# Nanobody substitutions against a cyclophilin-like protein

The surface this nanobody covers is built from strands, a short helical stretch and neighboring loops, with aromatic rings set among glutamines and arginines. It belongs to a cyclophilin TM1367-like domain-containing protein from the TACK group. Every structure here, and every gain, loss or neutral effect, is a computational estimate rather than a measurement.

Target: MGVDVAVPTSYRVRFELEGLGEAMGELVRIYAPRTVEALVRAMPIRGRAYPAEGYVYMQVPVSMGVEKPRREVEAGSIAYWPQARALCVYFKPFKPRQEVSLLGRVTENLEVFEGVKVGTPMLVKRVS

Starting nanobody: EVQLVESGGGLVQAGGSLRLSCVASGITIEFRLIAWYRQPPGNERDWVATILERGTNYADSVKGRFTVSRDNAKNTLYLQMNSLEPEDTATYYCWDFARQIWGQGTLVTVSS

Predicted structure:
């Protein structure tokens, strides 16, 4: 029975936003294998979330080049922007000016991100 | 209304230095991700540098020569450009990550 080397195809993560609530997401390895693995290894990630037009961003302690680049993301997308070393959660469709690495999607309570204010404390952690 | 206004461009000899300013209004730049881009004549805009919440990030072509900083009291982002080369000739723009908006640009010409 080969149980010893399976690398998960995805990681379930939780976003905890102080004063607002929680959201659930899924990071999918094949979208951006090196970036997803680096982020998961750095979890739990504590930082400050900042609102943007149609998305929220937080700097993360990983430095990666773009993987399988995208110039368009759907509402619910979780992405990484290399030039800013930022994790982005889009709650509206978006066409980034720069190429981003798509990492996954928010699976529950996407709406919580619409309430984020400048510097909202956020924790991102693996739950499975 | 959010505005970014660049200034400080001009003509400079190779090897010289220039300091660009980006004054923001309608937003507070403290804790904001703002970047410098440049557009060489006849080309697309290229990323130059980003000021991060903690630290900075630079394009390889400008590392060691350019420094980005901010002055929160003046709501202003700076780009200090040293050891300028003719290849640095471009219109320089600041760009706000959150709103995806550009300033009007400021022209830097580096003569050989």
């Amino acid at each position: 029975m080969g149980v010893d080397v399976a690398v998960p195809t995805s990681y379930r993560v939780r976003f905890e936003l102080e004063g607002l609530g929680e959201a659930m997401g899924e990071l999918v390895r094949i979208y951006a294998p090196r970036t997803v693995e680096a982020l998961v290894r750095a979890m739990p990630i504590r930082g400050r979330a900042y609102p943007a037009e149609g998305y929220v961003y937080m700097q993360v302690p990983v430095s990666m080049g773009v993987e399988k680049p995208r110039r368009e993301v759907e509402a619910g997308s979780i992405a990484y922007w290399p030039q800013a070393r930022a994790l982005c959660v889009y709650f509206k469709p978006f066409k980034p000016r720069q190429e981003v690495s798509l990492l996954g999607r928010v699976t529950e309570n996407l709406e919580v991100f619409e309430g984020v204010k400048v510097g909202t404390p956020m924790l991102v952690k693996r739950v499975s | 209304e959010v505005q970014l206004v660049e200034s400080g461009g001009g003509l400079v000899q190779a090897g010289g230095s220039l300091r660009l300013s980006c004054v923001a209004s309608g937003i507070t730049i403290e804790f904001r991700l703002i970047a410098w881009y440049r557009q060489p004549p006849g080309n697309e805009r290229d990323w130059v540098a980003t000021i991060l919440e903690r630290g900075t990030n630079y394009a390889d072509s400008v590392k060691g020569r350019f420094t980005v900083s901010r002055d929160n009291a003046k709501n202003t982002l700076y780009l200090q450009m040293n050891s300028l080369e003719p290849e640095d000739t471009a219109t320089y723009y600041c760009w706000d990550f959150a709103r995806q908006i550009w300033g009007q640009g400021t022209l830097v010409t580096v003569s050989s």

Numbering is sequential along each chain, not by an antibody scheme. Substitutions are always in the binder, and each design is compared with the working design, the best so far.

## N57L

What does leucine do at this CDR2 position?

Prediction: N57L is tolerated. Asparagine hydrogen-bonds to the backbone of target Q83, whereas leucine rests against target R85. Nonpolar contact may offset the lost bond. The working design is unchanged.

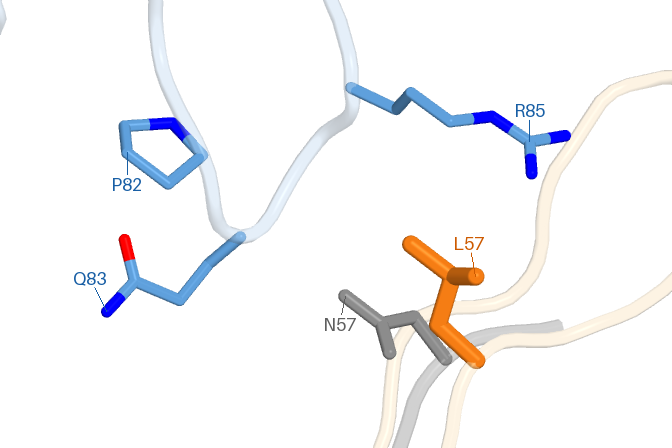
N57L beside target P82, Q83 and R85, with the old side chain gray, the new one orange and target residues blue. Throughout, dashed lines are the polar contacts of just the one model drawn; the text counts only contacts that most of the models share.

## A98Y + Q100D

How do a ring and an acid fare in CDR3?

Prediction: The design ranks lower and is set aside. Binder A98 touches target A52 and bonds backbone to backbone with target E53. Binder Q100 hydrogen-bonds to target Y55 and the target R97 backbone. The variant cannot be placed reliably, so crowding by tyrosine and aspartate's shorter reach are only possible causes.

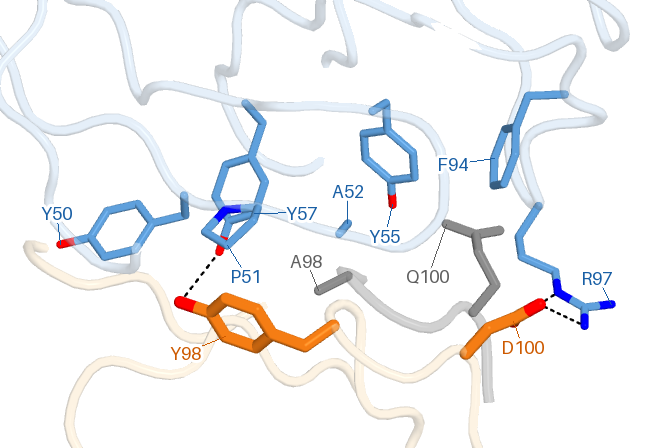
A98Y + Q100D with target residues including A52, Y55, F94 and R97.

## F31M

What happens when a CDR1 ring becomes a flexible chain?

Prediction: F31M ranks about level. Phenylalanine lies against target Y50, while methionine only grazes target R48 and Y50, suggesting that the ring contributes little. F31 stays.

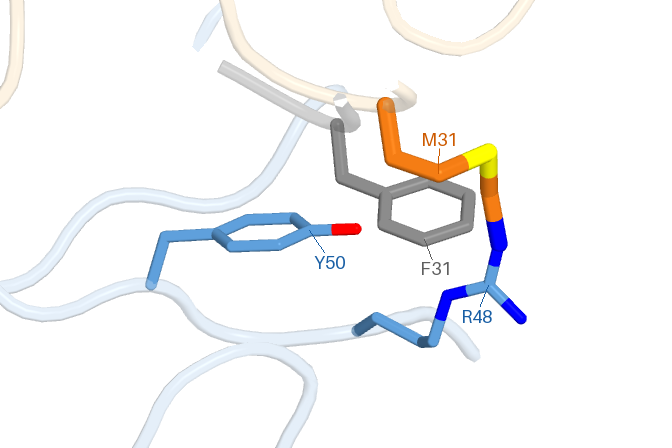
F31M near target R48 and Y50.

## R32K + F97Y

What follows from conservative substitutions in CDR1 and CDR3?

Prediction: The pair is expected to reduce affinity and is dropped. Binder R32 only brushes target Y57, but binder F97 nestles among target Y55, Y57, W81 and C88. An added hydroxyl might fit poorly there, though the variant's position is too uncertain to tell.

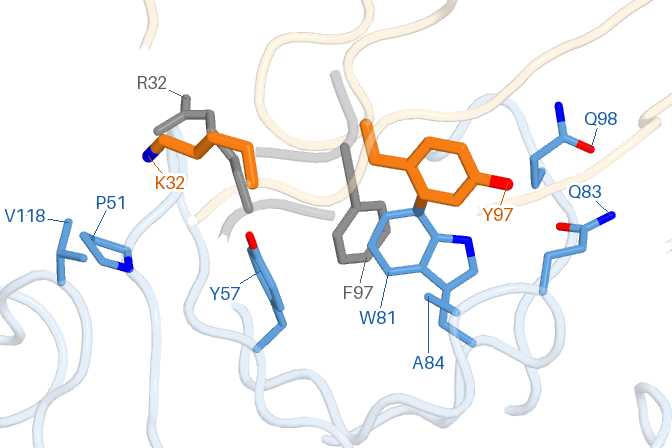
R32K + F97Y with target residues including Y57 and W81.

## L52F + F97N

What if CDR2 gains a ring while CDR3 loses one?

Prediction: This is expected to be a stronger binder, and it becomes the working design. Binder L52 touches target Q59 and A84; F52 reaches target Y50, Y57 and Q59 and bonds to Q59 through its own backbone. Binder N97 gives up phenylalanine's contacts with target Y57 and C88, but hydrogen-bonds to target Y55 and still touches W81.

Elsewhere, binder L33 gains target W81 and A84, and the binder T56 backbone bonds to target R85, while binder F31, T50 and E53 lose contacts. The new ring may suit the target's tyrosines, but neither substitution can take sole credit.

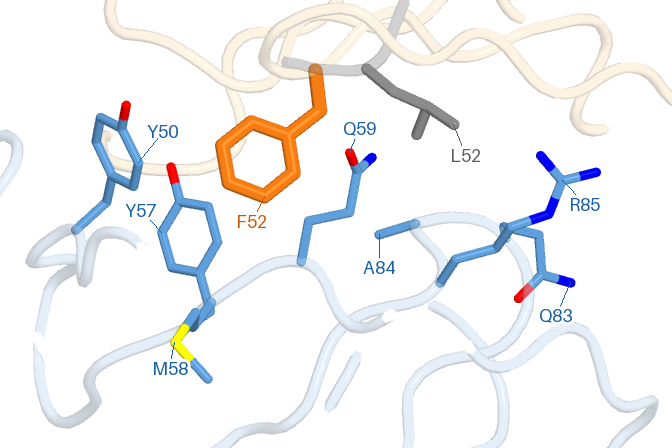
L52F with target residues including Y50, Y57, Q59 and A84.

## L33A + T56D

How do a smaller CDR1 residue and a CDR2 acid compare?

Prediction: Together they are predicted to be advantageous, and both are carried forward. Binder A33 keeps leucine's contacts with target Y57 and W81, loses A84 and adds a backbone hydrogen bond to Y57. Binder D56 keeps threonine's backbone bond to target R85. Binder F31, T50 and Q100 gain contact with target Y50, A84 and F94, respectively. Less bulk may let the surfaces settle closer, although aspartate could also contribute.

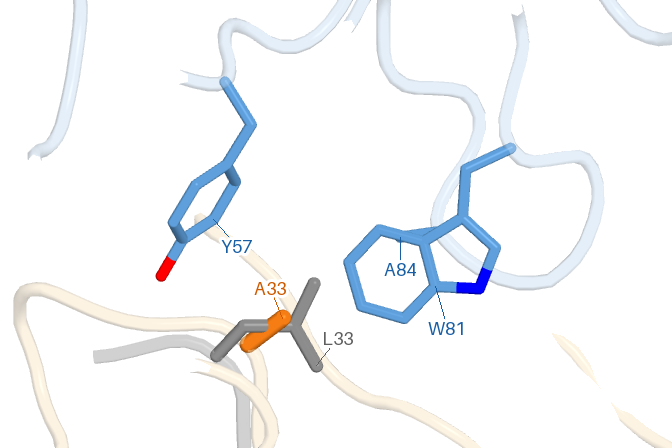
L33A with target Y57, W81 and A84.

## E53M + R99K

What comes of removing a CDR2 charge and exchanging a CDR3 base?

Prediction: The design is a much poorer predicted binder and is discarded. Methionine still touches target Y50 and Q59 but loses glutamate's hydrogen bond to Y50. At binder position 99, either base merely skims target E53. The lost bond is the likelier cause, though it is not tested alone.

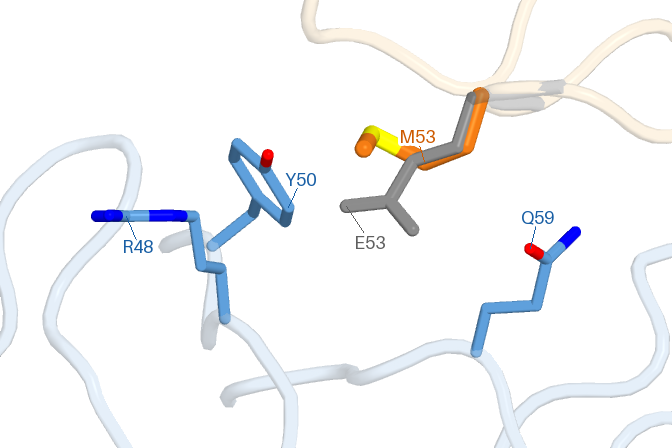
E53M with target R48, Y50 and Q59.

## E53D + N97D

How does aspartate fare in both CDR2 and CDR3?

Prediction: The pair ranks lower and is not kept. Binder D53 trades the hydrogen bond to target Y50 for a salt bridge with target R48. Binder D97 retains asparagine's contacts with target Y55 and W81. The salt bridge may be a poor exchange, or a charge may be costly to bury among aromatic rings.

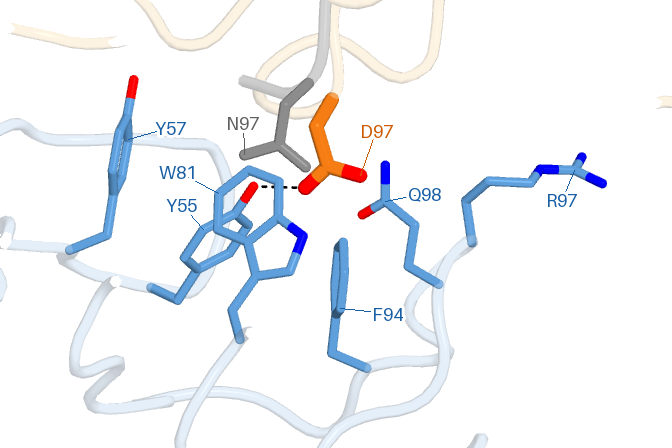
N97D with target residues including Y55, Y57 and W81.

## R32E + A98G

What about a CDR1 charge reversal with a CDR3 glycine?

Prediction: The combination is predicted to be severely damaging, so the working design stands. Binder R32 has little target contact, while A98 meets target A52 and E53. Glycine removes a methyl group and may loosen the loop, but no dependable binding arrangement emerges to explain the loss.

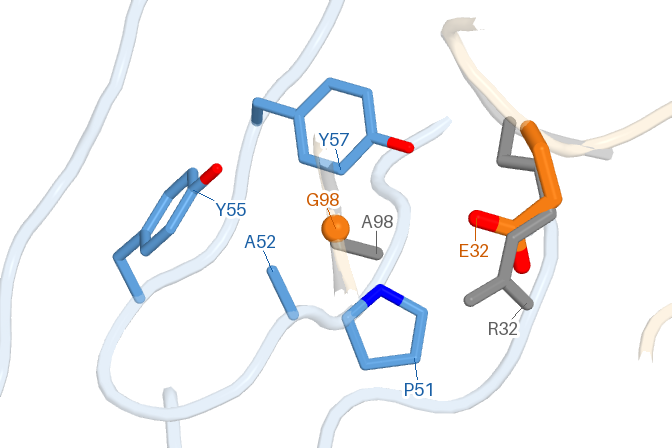
R32E + A98G laid onto the earlier design's pose, with target P51, A52, Y55 and Y57.

## D56E + R99Y

What do a longer CDR2 acid and a CDR3 tyrosine change?

Prediction: The effect is roughly neutral, and neither is adopted. Binder position 56 still bonds to target R85 through its backbone, which any similar side chain could allow. Tyrosine, like arginine, hardly reaches target E53. Binder N97 gains a hydrogen bond to target Y57, while binder N57 loses one to target Q83.

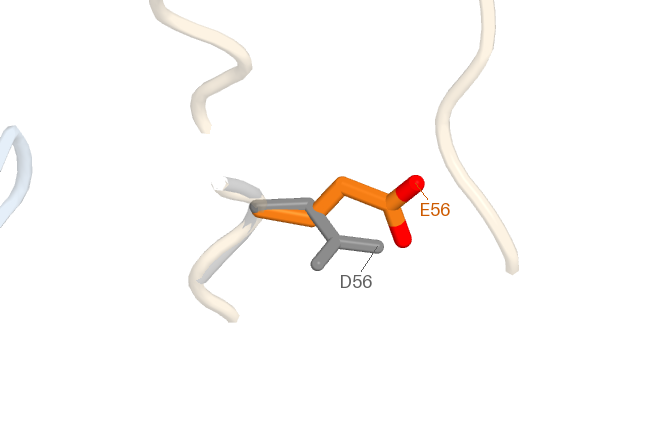
D56E, with no target residue close enough to be drawn.

## F52Y + N97L

What happens with an added hydroxyl in CDR2 and leucine in CDR3?

Prediction: A far weaker binder is expected, and the pair is dropped. Binder F52 sits among target Y50, Y57, Q59 and A86, where a hydroxyl may lack room. Leucine's side chain cannot hydrogen-bond to target Y55. Both explanations are tentative because the modelled complex is unreliable.

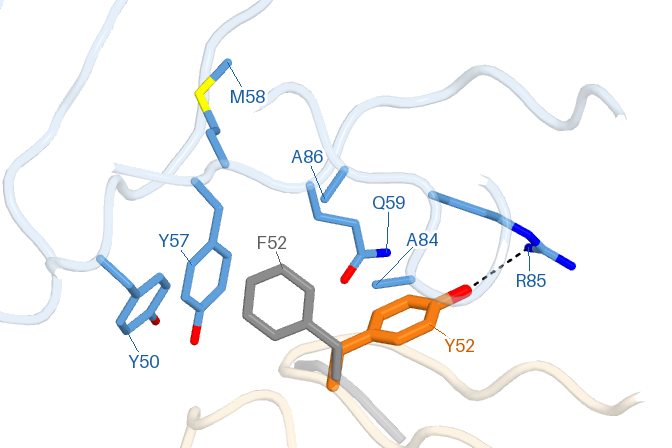
F52Y with target residues including Y50, Y57, Q59 and A86.

## F31H + R99L

How do histidine in CDR1 and leucine in CDR3 perform?

Prediction: They are tolerated, leaving the working design as it is. Histidine keeps phenylalanine's contact with target Y50 but not V118. Leucine makes no lasting contact, where arginine makes little. Binder A33 loses its bond to target Y57 and binder Q100 leaves target F94, while binder F52 gains target M58. Both substituted positions appear peripheral.

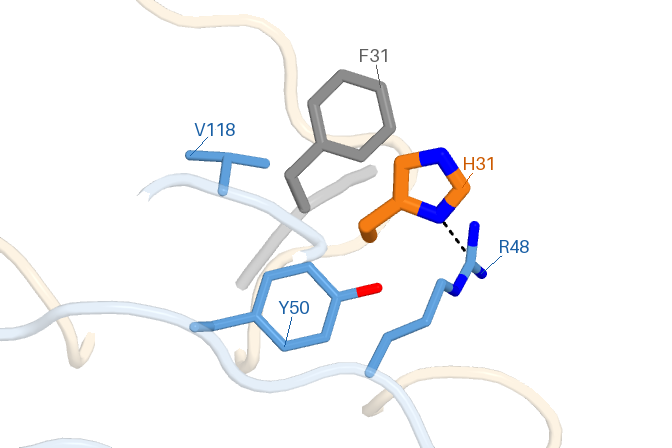
F31H near target R48, Y50 and V118.

## F52I + N97F

What if the ring moves from CDR2 back to CDR3?

Prediction: The design ranks far lower and is not retained. Binder F97 recovers its aromatic neighbors, but I52 touches only target Q59 and A84, losing the tyrosines. The binder D56 bond to target R85 disappears, and binder framework R45 approaches the like-charged target R97. A ring at 97 apparently cannot replace the arrangement with one at 52.

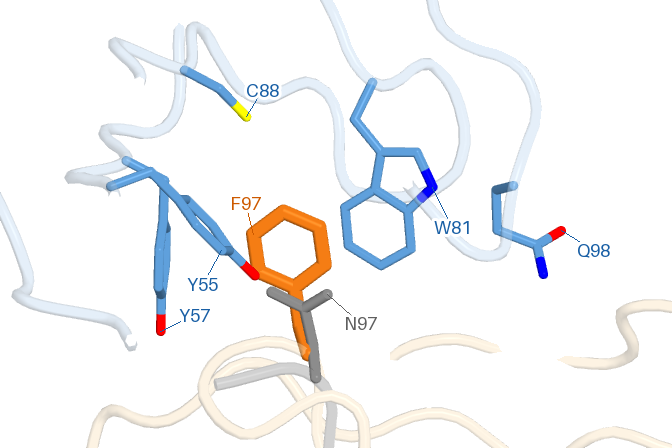
N97F with target Y55, Y57, W81, C88 and Q98.

## A33K

What does lysine do at this CDR1 position?

Prediction: A33K is expected to reduce affinity sharply, so alanine stays. Alanine lies against target Y57 and W81. The variant has no trustworthy placement, but a long, charged side chain plausibly fits badly against these rings.

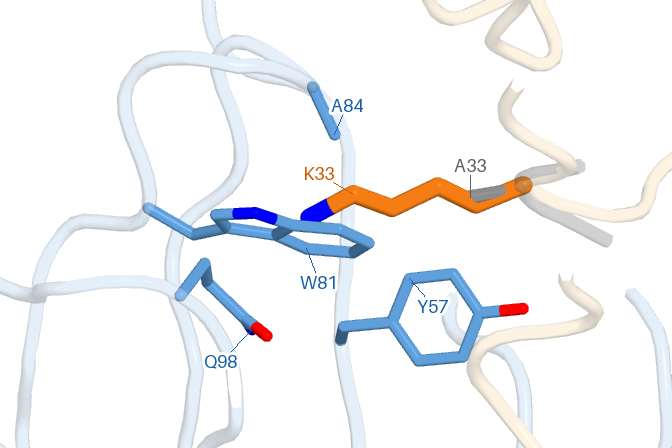
A33K laid onto the earlier design's pose, with target Y57, W81, A84 and Q98.

## A98T

How does threonine compare with alanine in CDR3?

Prediction: A98T is expected to enhance affinity and joins the working design. Alanine's contact with target A52 and backbone bond with target E53 give way to a hydrogen bond with target Y57. This substitution acts alone, and its small polar side chain seems well matched to that tyrosine.

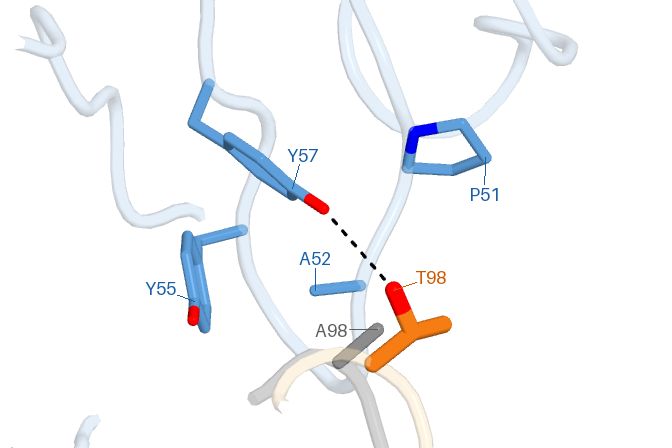
A98T with target P51, A52, Y55 and Y57.

## A33P + N97F

What follows from proline in CDR1 and phenylalanine in CDR3?

Prediction: This is a far poorer predicted binder, and it is set aside. Proline lacks a backbone NH, which could disrupt binder A33's bond to target Y57. Phenylalanine removes the amide that binder N97 offers target Y55. The variant's docking is too uncertain to confirm either idea.

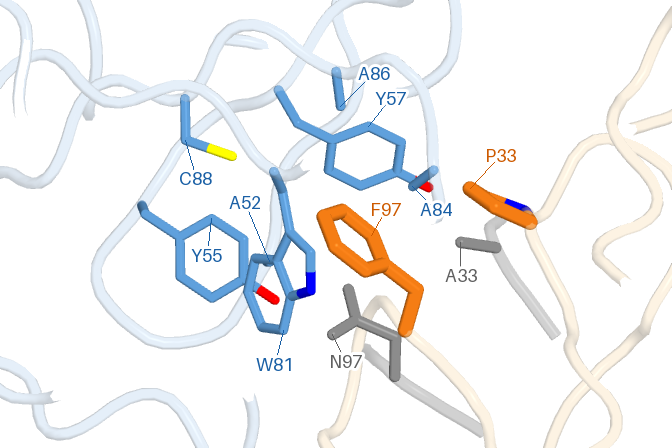
A33P + N97F with target residues including Y55, Y57 and W81.

## F52L + T98G

How do smaller side chains in CDR2 and CDR3 fare?

Prediction: The pair is predicted to be highly damaging and is not kept. Binder L52 retains target Q59 and A84 but loses Y50, Y57, M58 and A86. Glycine restores the backbone bond with target E53 but gives up threonine's bond to target Y57. Both substitutions withdraw from that tyrosine, which may explain the drop.

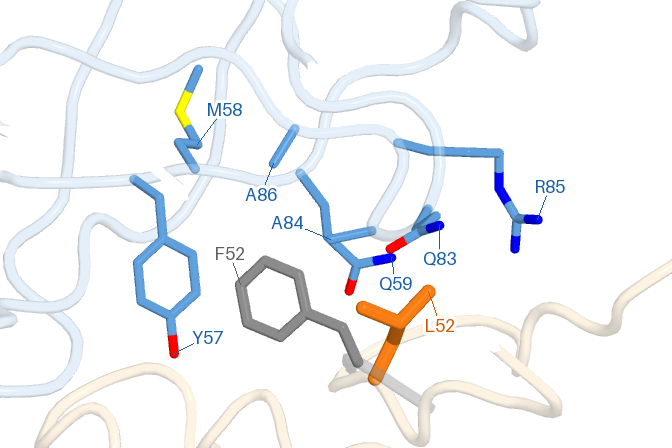
F52L with target residues including Y57, M58, Q59, A84 and A86.

## The resulting design

The best design carries L33A + L52F + T56D + F97N + A98T. It ranks far higher than the start, and its interface is predicted with confidence.

Final nanobody: EVQLVESGGGLVQAGGSLRLSCVASGITIEFRAIAWYRQPPGNERDWVATIFERGDNYADSVKGRFTVSRDNAKNTLYLQMNSLEPEDTATYYCWDNTRQIWGQGTLVTVSS

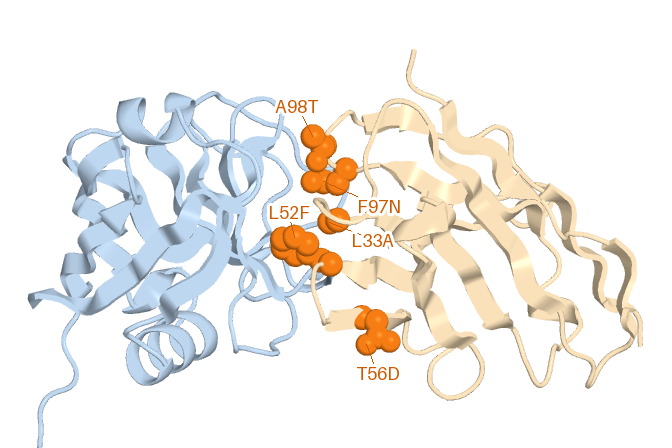
The whole final complex, with the target pale blue, the binder pale orange and side chains that differ from the start as orange spheres.

## What this target wants

The predictions favor a binder organized around target Y50, Y55, Y57 and W81. They prefer phenylalanine at binder position 52, a small nonpolar residue at 33, neutral asparagine at 97 and threonine at 98. Glutamate at binder 53 supplies a hydrogen bond to target Y50. Apart from threonine's advantage, these preferences rest largely on paired substitutions.

Around this core, binder T50, D56, N57 and framework W47 cover target P82 to R85, while binder W95 and framework Y37 and W102 meet target R97. Binder positions 31, 56 and 99 appear to allow some variety.

The predictions disfavor lysine at binder position 33. Less certainly, they argue against proline there, replacing F52 or E53, an acid or a bulky nonpolar residue at 97 in the improved designs, and glycine or tyrosine at 98.